# Fitting a nanobody to a Streptomyces N-acetyltransferase

How do you cover a surface that mixes greasy side chains with charged ones? This site on a Streptomyces N-acetyltransferase has leucine, isoleucine and alanine alongside arginine and lysine, so a binder has to bury carbon without stranding polar groups. The structures here are computed, so every effect on binding is a prediction rather than a measurement.

Target sequence: MSSEEQVPVTEQLIDNIDQGRFELCRDDDLVGWLYYTHLKPNRYALRHTEVEMSHRHEGVGGALVRRVFDEIRARGGTITAICPFVVDYLSRTTAHADLVDARHPGYSDRAAAESARVAAGG

Starting nanobody: QVQLQESGGGLVQPGGSLRLSCAASGSSISNAYVGWYRQAPGKQREPVAISDIFGNTEYAEPVKGRFTISRDNAQNKVYLQMNSLKPEDTAVYYCWLEEAFGPGESWGQGTQVTVSS

Co-folded model of the target and the binder:
Amino acid sequence: MSSEEQVPVTEQLIDNIDQGRFELCRDDDLVGWLYYTHLKPNRYALRHTEVEMSHRHEGVGGALVRRVFDEIRARGGTITAICPFVVDYLSRTTAHADLVDARHPGYSDRAAAESARVAAGG
Amino acid sequence: QVQLQESGGGLVQPGGSLRLSCAASGSSISNAYVGWYRQAPGKQREPVAISDIFGNTEYAEPVKGRFTISRDNAQNKVYLQMNSLKPEDTAVYYCWLEEAFGPGESWGQGTQVTVSS
């Protein structure tokens, strides 16, 4: 019965330390997640991105990466770009170039990251 | 599923050395993060040394300069050379692997290292 009074969708990033992944939730729904390894407290290797199948094509991947970048920046950290999706996101703008670890940048070429992912079987 | 089997633990006197080995099977370590964690009695498991897919290594501060991680991608093995051992290095040491491009994580059963007079 509650009418569909328009309530803004809330979007939260949760750091799931036990699973080693950042999770993006819209309201109560887990819509995407990004696995990481941090080799030092403030250096994050961003390894693998997944978007819930029913939420594909809703901008979840881009929102997830942006929120993860904001969070790592707030922690004073840097990233190592492993995941081809993250590499591609970084290739489309210079706005986050300072976030990429100067000594451990990972892949800078999406095709290289994708080839490595395919070679790893995954 | 990757399986990890550690060996090389034991009892050693302070100042001594040990070399831990970890054999991986079920998948190649070439595209994986590999490393060693340890857990002392009553403490949380903590990272000791990590090797990334680019050949870079990272060490916990208490072991820098004394421990060296290495990997042999061809033989699918990971090693930890531990020198200048101290009583505070006493712990169960676990081999660890994480897929670089996926969610997979694997742990070995652990090998005891005891540094005591």

Numbering runs sequentially along each chain, not by an antibody scheme. Each variant makes one substitution in the parent, meaning the best nanobody so far.

## 1. F101Y

Binder Phe101, in CDR3, sits against target Ile82, Pro84, Tyr107, Ala116 and Arg117, while its backbone hydrogen-bonds to His48. Adding a hydroxyl has a strongly negative predicted effect. No reliable bound arrangement emerges, so I can only infer that this pocket is particular about size and polarity.

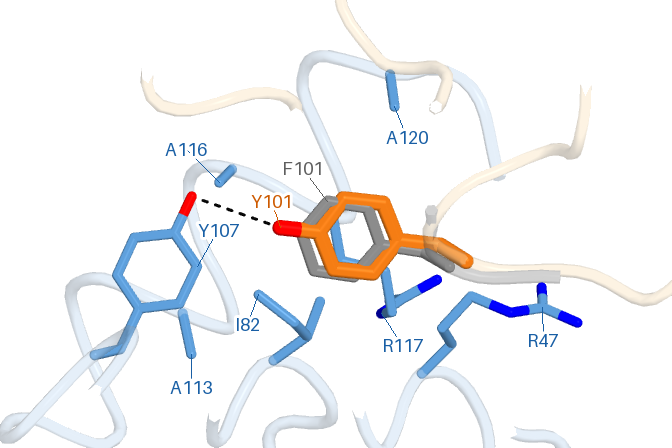
F101Y near target Ile82, Tyr107, Ala116 and Arg117, with the old side chain gray, the new one orange and target residues blue. The close-ups each come from a single predicted structure, whose polar contacts are dashed; some don't hold up in repeat predictions, and the text doesn't count them.

## 2. F54Y

In CDR2, Phe54 lies against target Ile82, Gly106 and Tyr107. With tyrosine here, the predicted effect is strongly negative. The complex cannot be modelled with confidence; perhaps this patch accommodates a polar group poorly.

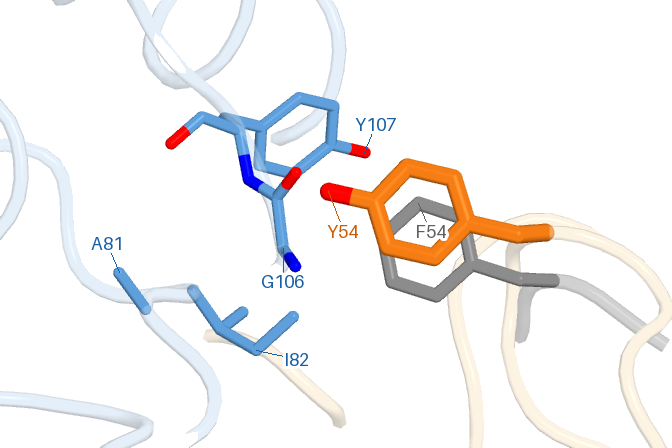
F54Y beside target Ala81, Ile82, Gly106 and Tyr107.

## 3. F101V

Valine replaces the CDR3 ring that fills the target pocket around Ile82, Pro84 and Tyr107. The predicted effect is sharply negative, with no dependable placement of the nanobody. Since tyrosine also fares badly, the pocket probably needs both the bulk and the nonpolar character of phenylalanine.

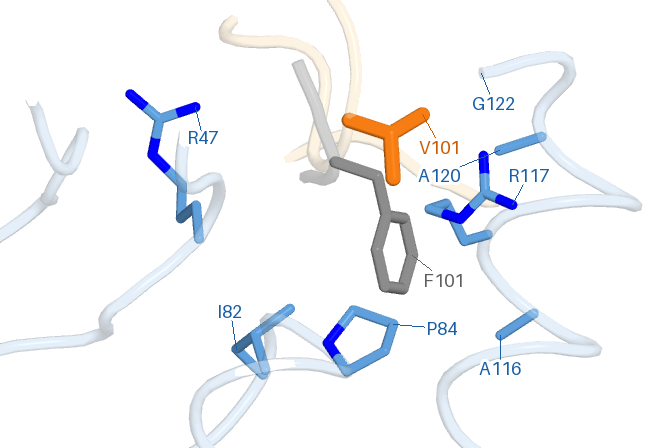
F101V laid onto the parent's pose, near target Ile82, Pro84, Ala116 and Arg117.

## 4. N31Y

Asn31, in CDR1, touches only target Ala120. Tyrosine has a positive predicted effect, and this variant becomes the parent. The ring spans target Ala116, Ala119 and Ala120. Those small methyl side chains make a low, nonpolar helix face, which likely suits a flat ring better than a short amide.

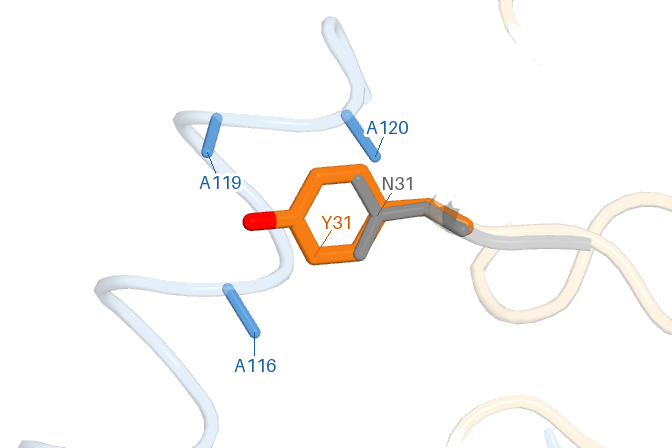
N31Y beside target Ala116, Ala119 and Ala120.

## 5. A100Y

Ala100, in CDR3, only grazes target Arg47 and Ile82. Enlarging it gives a strongly negative predicted effect. Tyr100 does rest on Ile82, and binder Ile50 picks up target Leu39, so the contacts don't explain the loss. Crowding within the loop is one possibility.

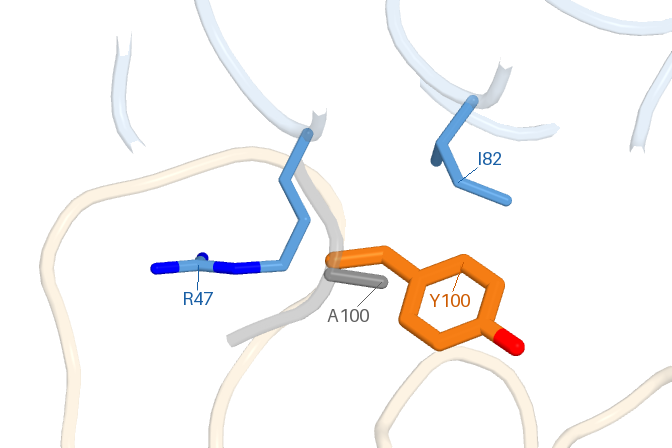
A100Y near target Arg47 and Ile82.

## 6. E99R

This substitution reverses the charge of CDR3 Glu99, whose backbone hydrogen-bonds to target Arg47. The predicted effect is negative. That bond survives, but the one from binder Phe101 to target His48 disappears. A positive charge near Arg47 may be unsettling the loop.

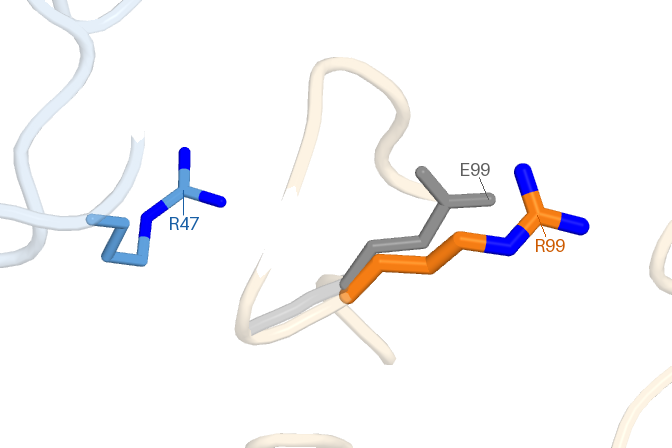
E99R beside target Arg47.

## 7. W96T

Trp96, at the base of CDR3, makes only glancing contact with target Thr37. For threonine, the predicted effect is heavily negative, and no trustworthy complex results. So light a contact hardly accounts for that; the indole may instead support the nanobody's own loop.

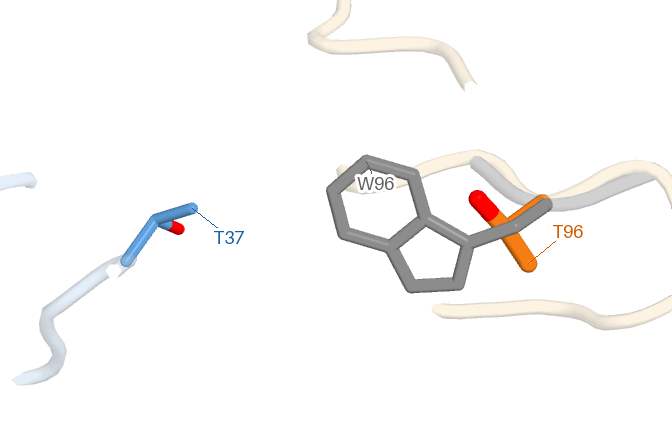
W96T laid onto the parent's pose, near target Thr37.

## 8. Y33F

In the parent, CDR1 Tyr33 leans on target Leu39 and Arg47. Removing its hydroxyl has a positive predicted effect, so Phe33 is carried forward. It keeps both neighbours and also reaches target Ala45 and Ile82. A plain ring probably settles more easily among these nonpolar groups, with no hydroxyl to pull out of water.

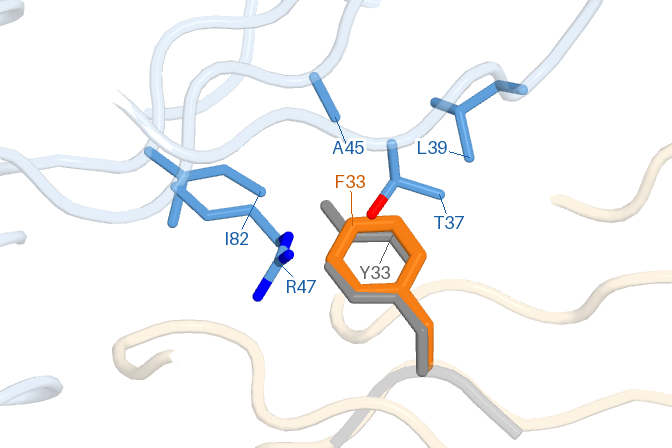
Y33F among target Thr37, Leu39, Ala45, Arg47 and Ile82.

## 9. N56Y

Asn56, in CDR2, contacts just target His104. The predicted effect of tyrosine is positive, and it joins Tyr31 and Phe33 in the parent. Tyr56 keeps His104, adds target Leu39 and Arg43, and hydrogen-bonds to the Lys40 backbone. This mixed patch seems to suit a ring with a polar tip.

Other binder residues adjust: Phe33 trades Leu39 for Thr37, Ile50 takes up Leu39, and Glu58 exchanges its Arg43 salt bridge for a hydrogen bond to the Lys40 backbone.

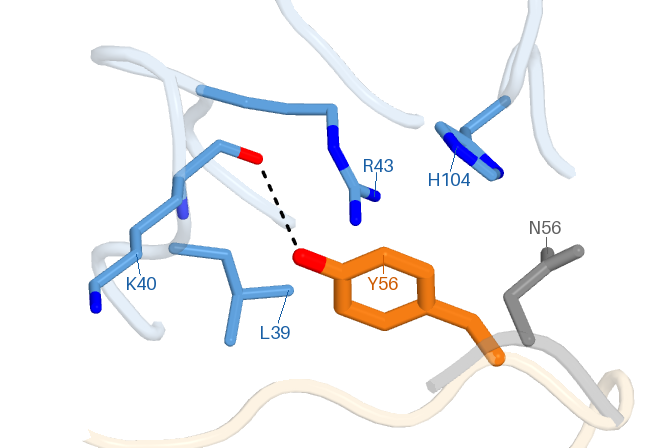
N56Y among target Leu39, Lys40, Arg43 and His104.

## 10. F54Q

Glutamine takes the place of the CDR2 ring resting on target Ile82, Gly106 and Tyr107. Here the predicted effect is strongly negative. Gln54 retains Gly106 and Tyr107 but loses Ile82, as does binder Phe33. Binder Tyr56 also gives up Arg43 and its Lys40 bond, although Glu58 recovers its Arg43 salt bridge. Taken with F54Y, this suggests that position 54 needs a wholly nonpolar side chain.

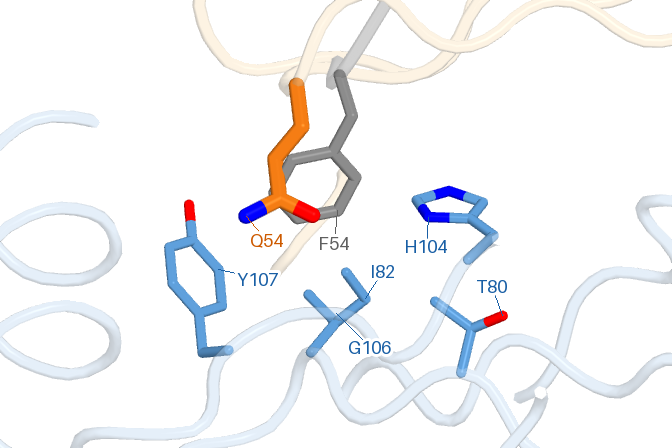
F54Q near target Thr80, Ile82, His104, Gly106 and Tyr107.

## 11. Y56P

Binder Tyr56 bridges target Leu39, Lys40, Arg43 and His104. Proline brings a negative predicted effect. Only the His104 contact remains, as with the original asparagine, and a new salt bridge from binder Asp52 to target Arg43 does not compensate. Tyrosine's reach probably matters, and proline may also constrain the loop.

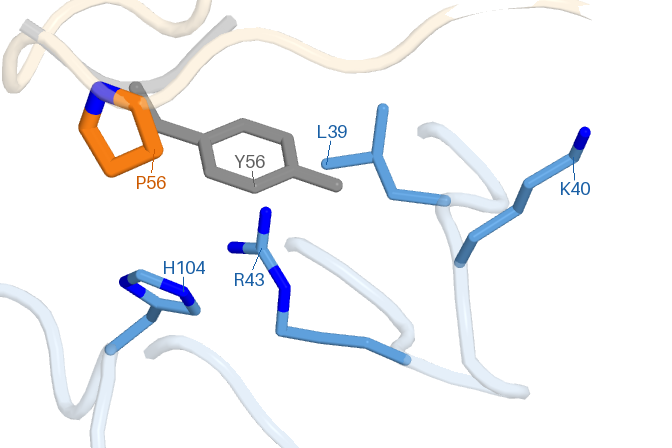
Y56P near target Leu39, Lys40, Arg43 and His104.

## 12. P103L

Pro103, in CDR3, rests on target Tyr35. Swapping it for leucine makes the predicted effect strongly negative. Leu103 keeps Tyr35 and even adds target His48, so lost packing is not the explanation. Proline's rigidity may be what shapes this loop.

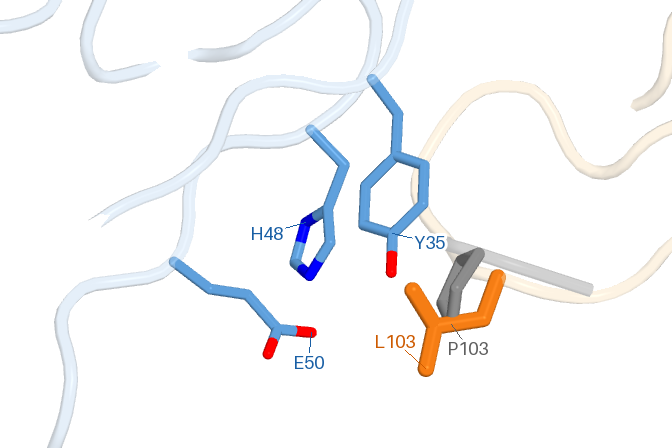
P103L near target Tyr35, His48 and Glu50.

## 13. I50N

Ile50, in CDR2, meets target Leu39. With asparagine, the predicted effect is severely negative. Asn50 scarcely reaches Leu39, and binder Tyr56 loses both that leucine and its bond to the Lys40 backbone. An amide likely disrupts the small hydrophobic cluster here.

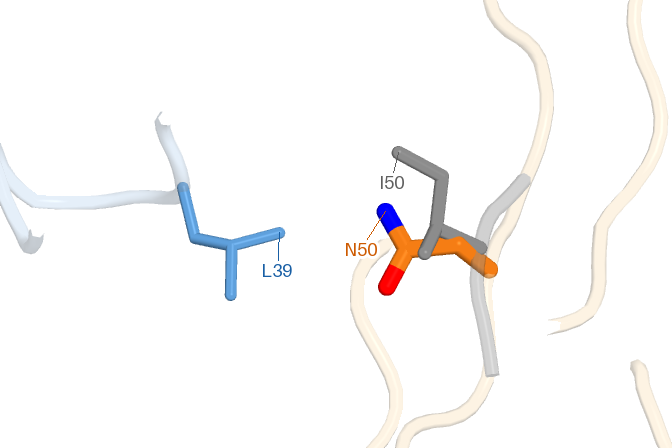
I50N beside target Leu39.

## 14. G102E

Gly102, in CDR3, hydrogen-bonds through its backbone to target Arg47. A strongly negative predicted effect follows the change to glutamate. The bond persists, while binder Tyr56 loses target Leu39, Phe33 gains it, and Pro103 picks up target His48. These shifts explain little; the turn may need backbone angles that only glycine adopts easily.

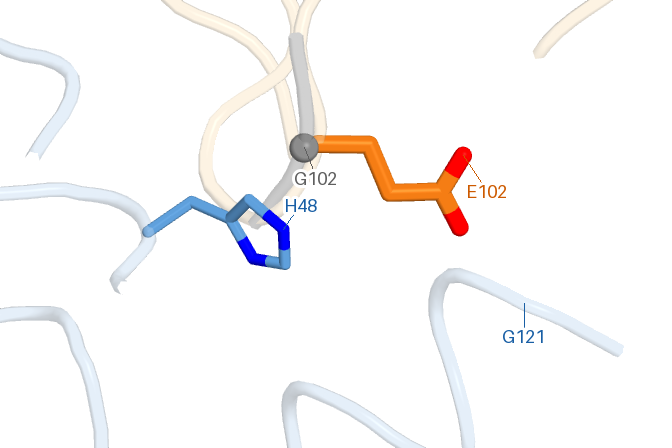
G102E near target His48 and Gly121.

## 15. E98T

Glu98, in CDR3, hydrogen-bonds to target Thr37 and lies along Arg47, forming a salt bridge with it. Threonine's predicted effect is negative. It still touches Arg47 and forms a hydrogen bond there, but the charge pair and the Thr37 bond are gone. Binder Tyr56 and Glu58 also lose their bonds to the Lys40 backbone. A short, neutral side chain apparently cannot replace a carboxylate serving two partners.

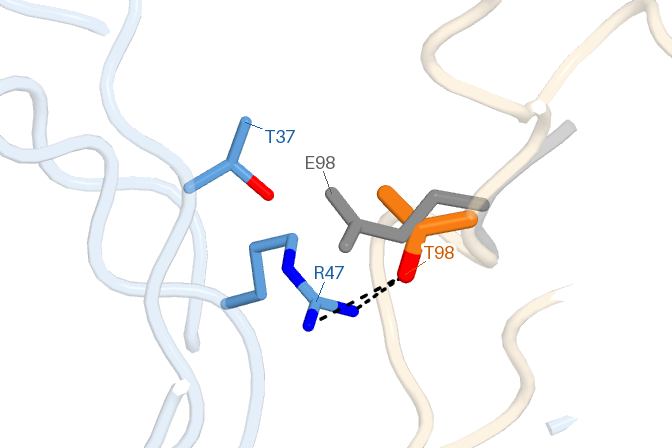
E98T beside target Thr37 and Arg47.

## 16. S28T

Ser28, in CDR1, has no lasting contact with the target. The predicted effect of threonine is essentially neutral, and the parent keeps serine. Thr28 also stays clear of the target, which is presumably why the extra methyl matters so little.

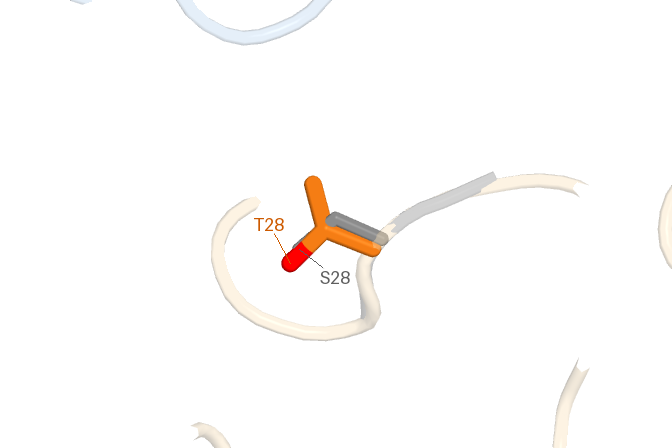
S28T, with no target residue close enough to be drawn.

## 17. E58Y

Glu58, in CDR2, touches target Leu39 and Lys40 and hydrogen-bonds to the Lys40 backbone. For tyrosine, the predicted effect comes out negative. Tyr58 contacts Leu39 and Arg43 and hydrogen-bonds to the latter, but it leaves Lys40, and binder Tyr56 loses its hold on all three. The two rings probably compete for one patch, and an acid near two basic residues is sacrificed too.

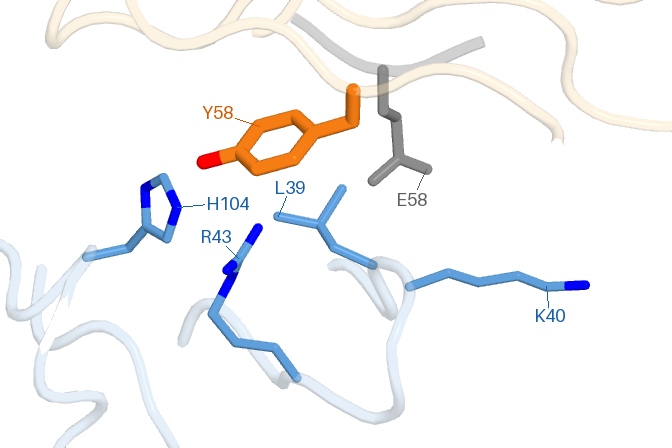
E58Y among target Leu39, Lys40, Arg43 and His104.

## What this target wants

The best design is variant 9, which carries N31Y, Y33F and N56Y. It is predicted to be far better than the starting nanobody, and its interface is modelled with confidence.

Final nanobody: QVQLQESGGGLVQPGGSLRLSCAASGSSISYAFVGWYRQAPGKQREPVAISDIFGYTEYAEPVKGRFTISRDNAQNKVYLQMNSLKPEDTAVYYCWLEEAFGPGESWGQGTQVTVSS

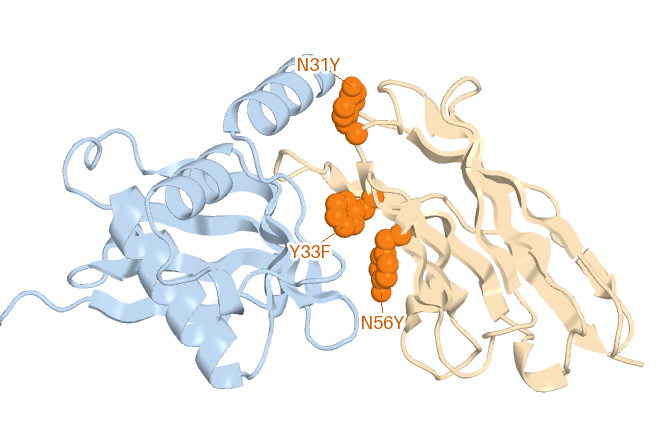
The whole final complex, with the target pale blue, the binder pale orange and side chains that differ from the start as orange spheres.

The predictions favor phenylalanine at binder positions 33, 54 and 101, all around target Ile82, and tyrosine does worse at each. They favor tyrosine at 31, over the target's alanine-rich helix face, and at 56, where packing combines with a hydrogen bond to the Lys40 backbone. Binder position 50 does better with a nonpolar side chain against target Leu39.

On the polar side, the models prefer binder Glu98 paired with target Arg47 and Thr37, and Glu58 beside Lys40. CDR3 also holds target Arg47 and His48 through the backbone of residues 99, 101 and 102, and the predictions favor leaving Trp96, Ala100, Gly102 and Pro103 intact around those bonds.

The changes they disfavor are polar groups in the nonpolar patches, a positive charge at binder position 99, and extra bulk at 58 or 100, even when the new side chain makes contacts of its own.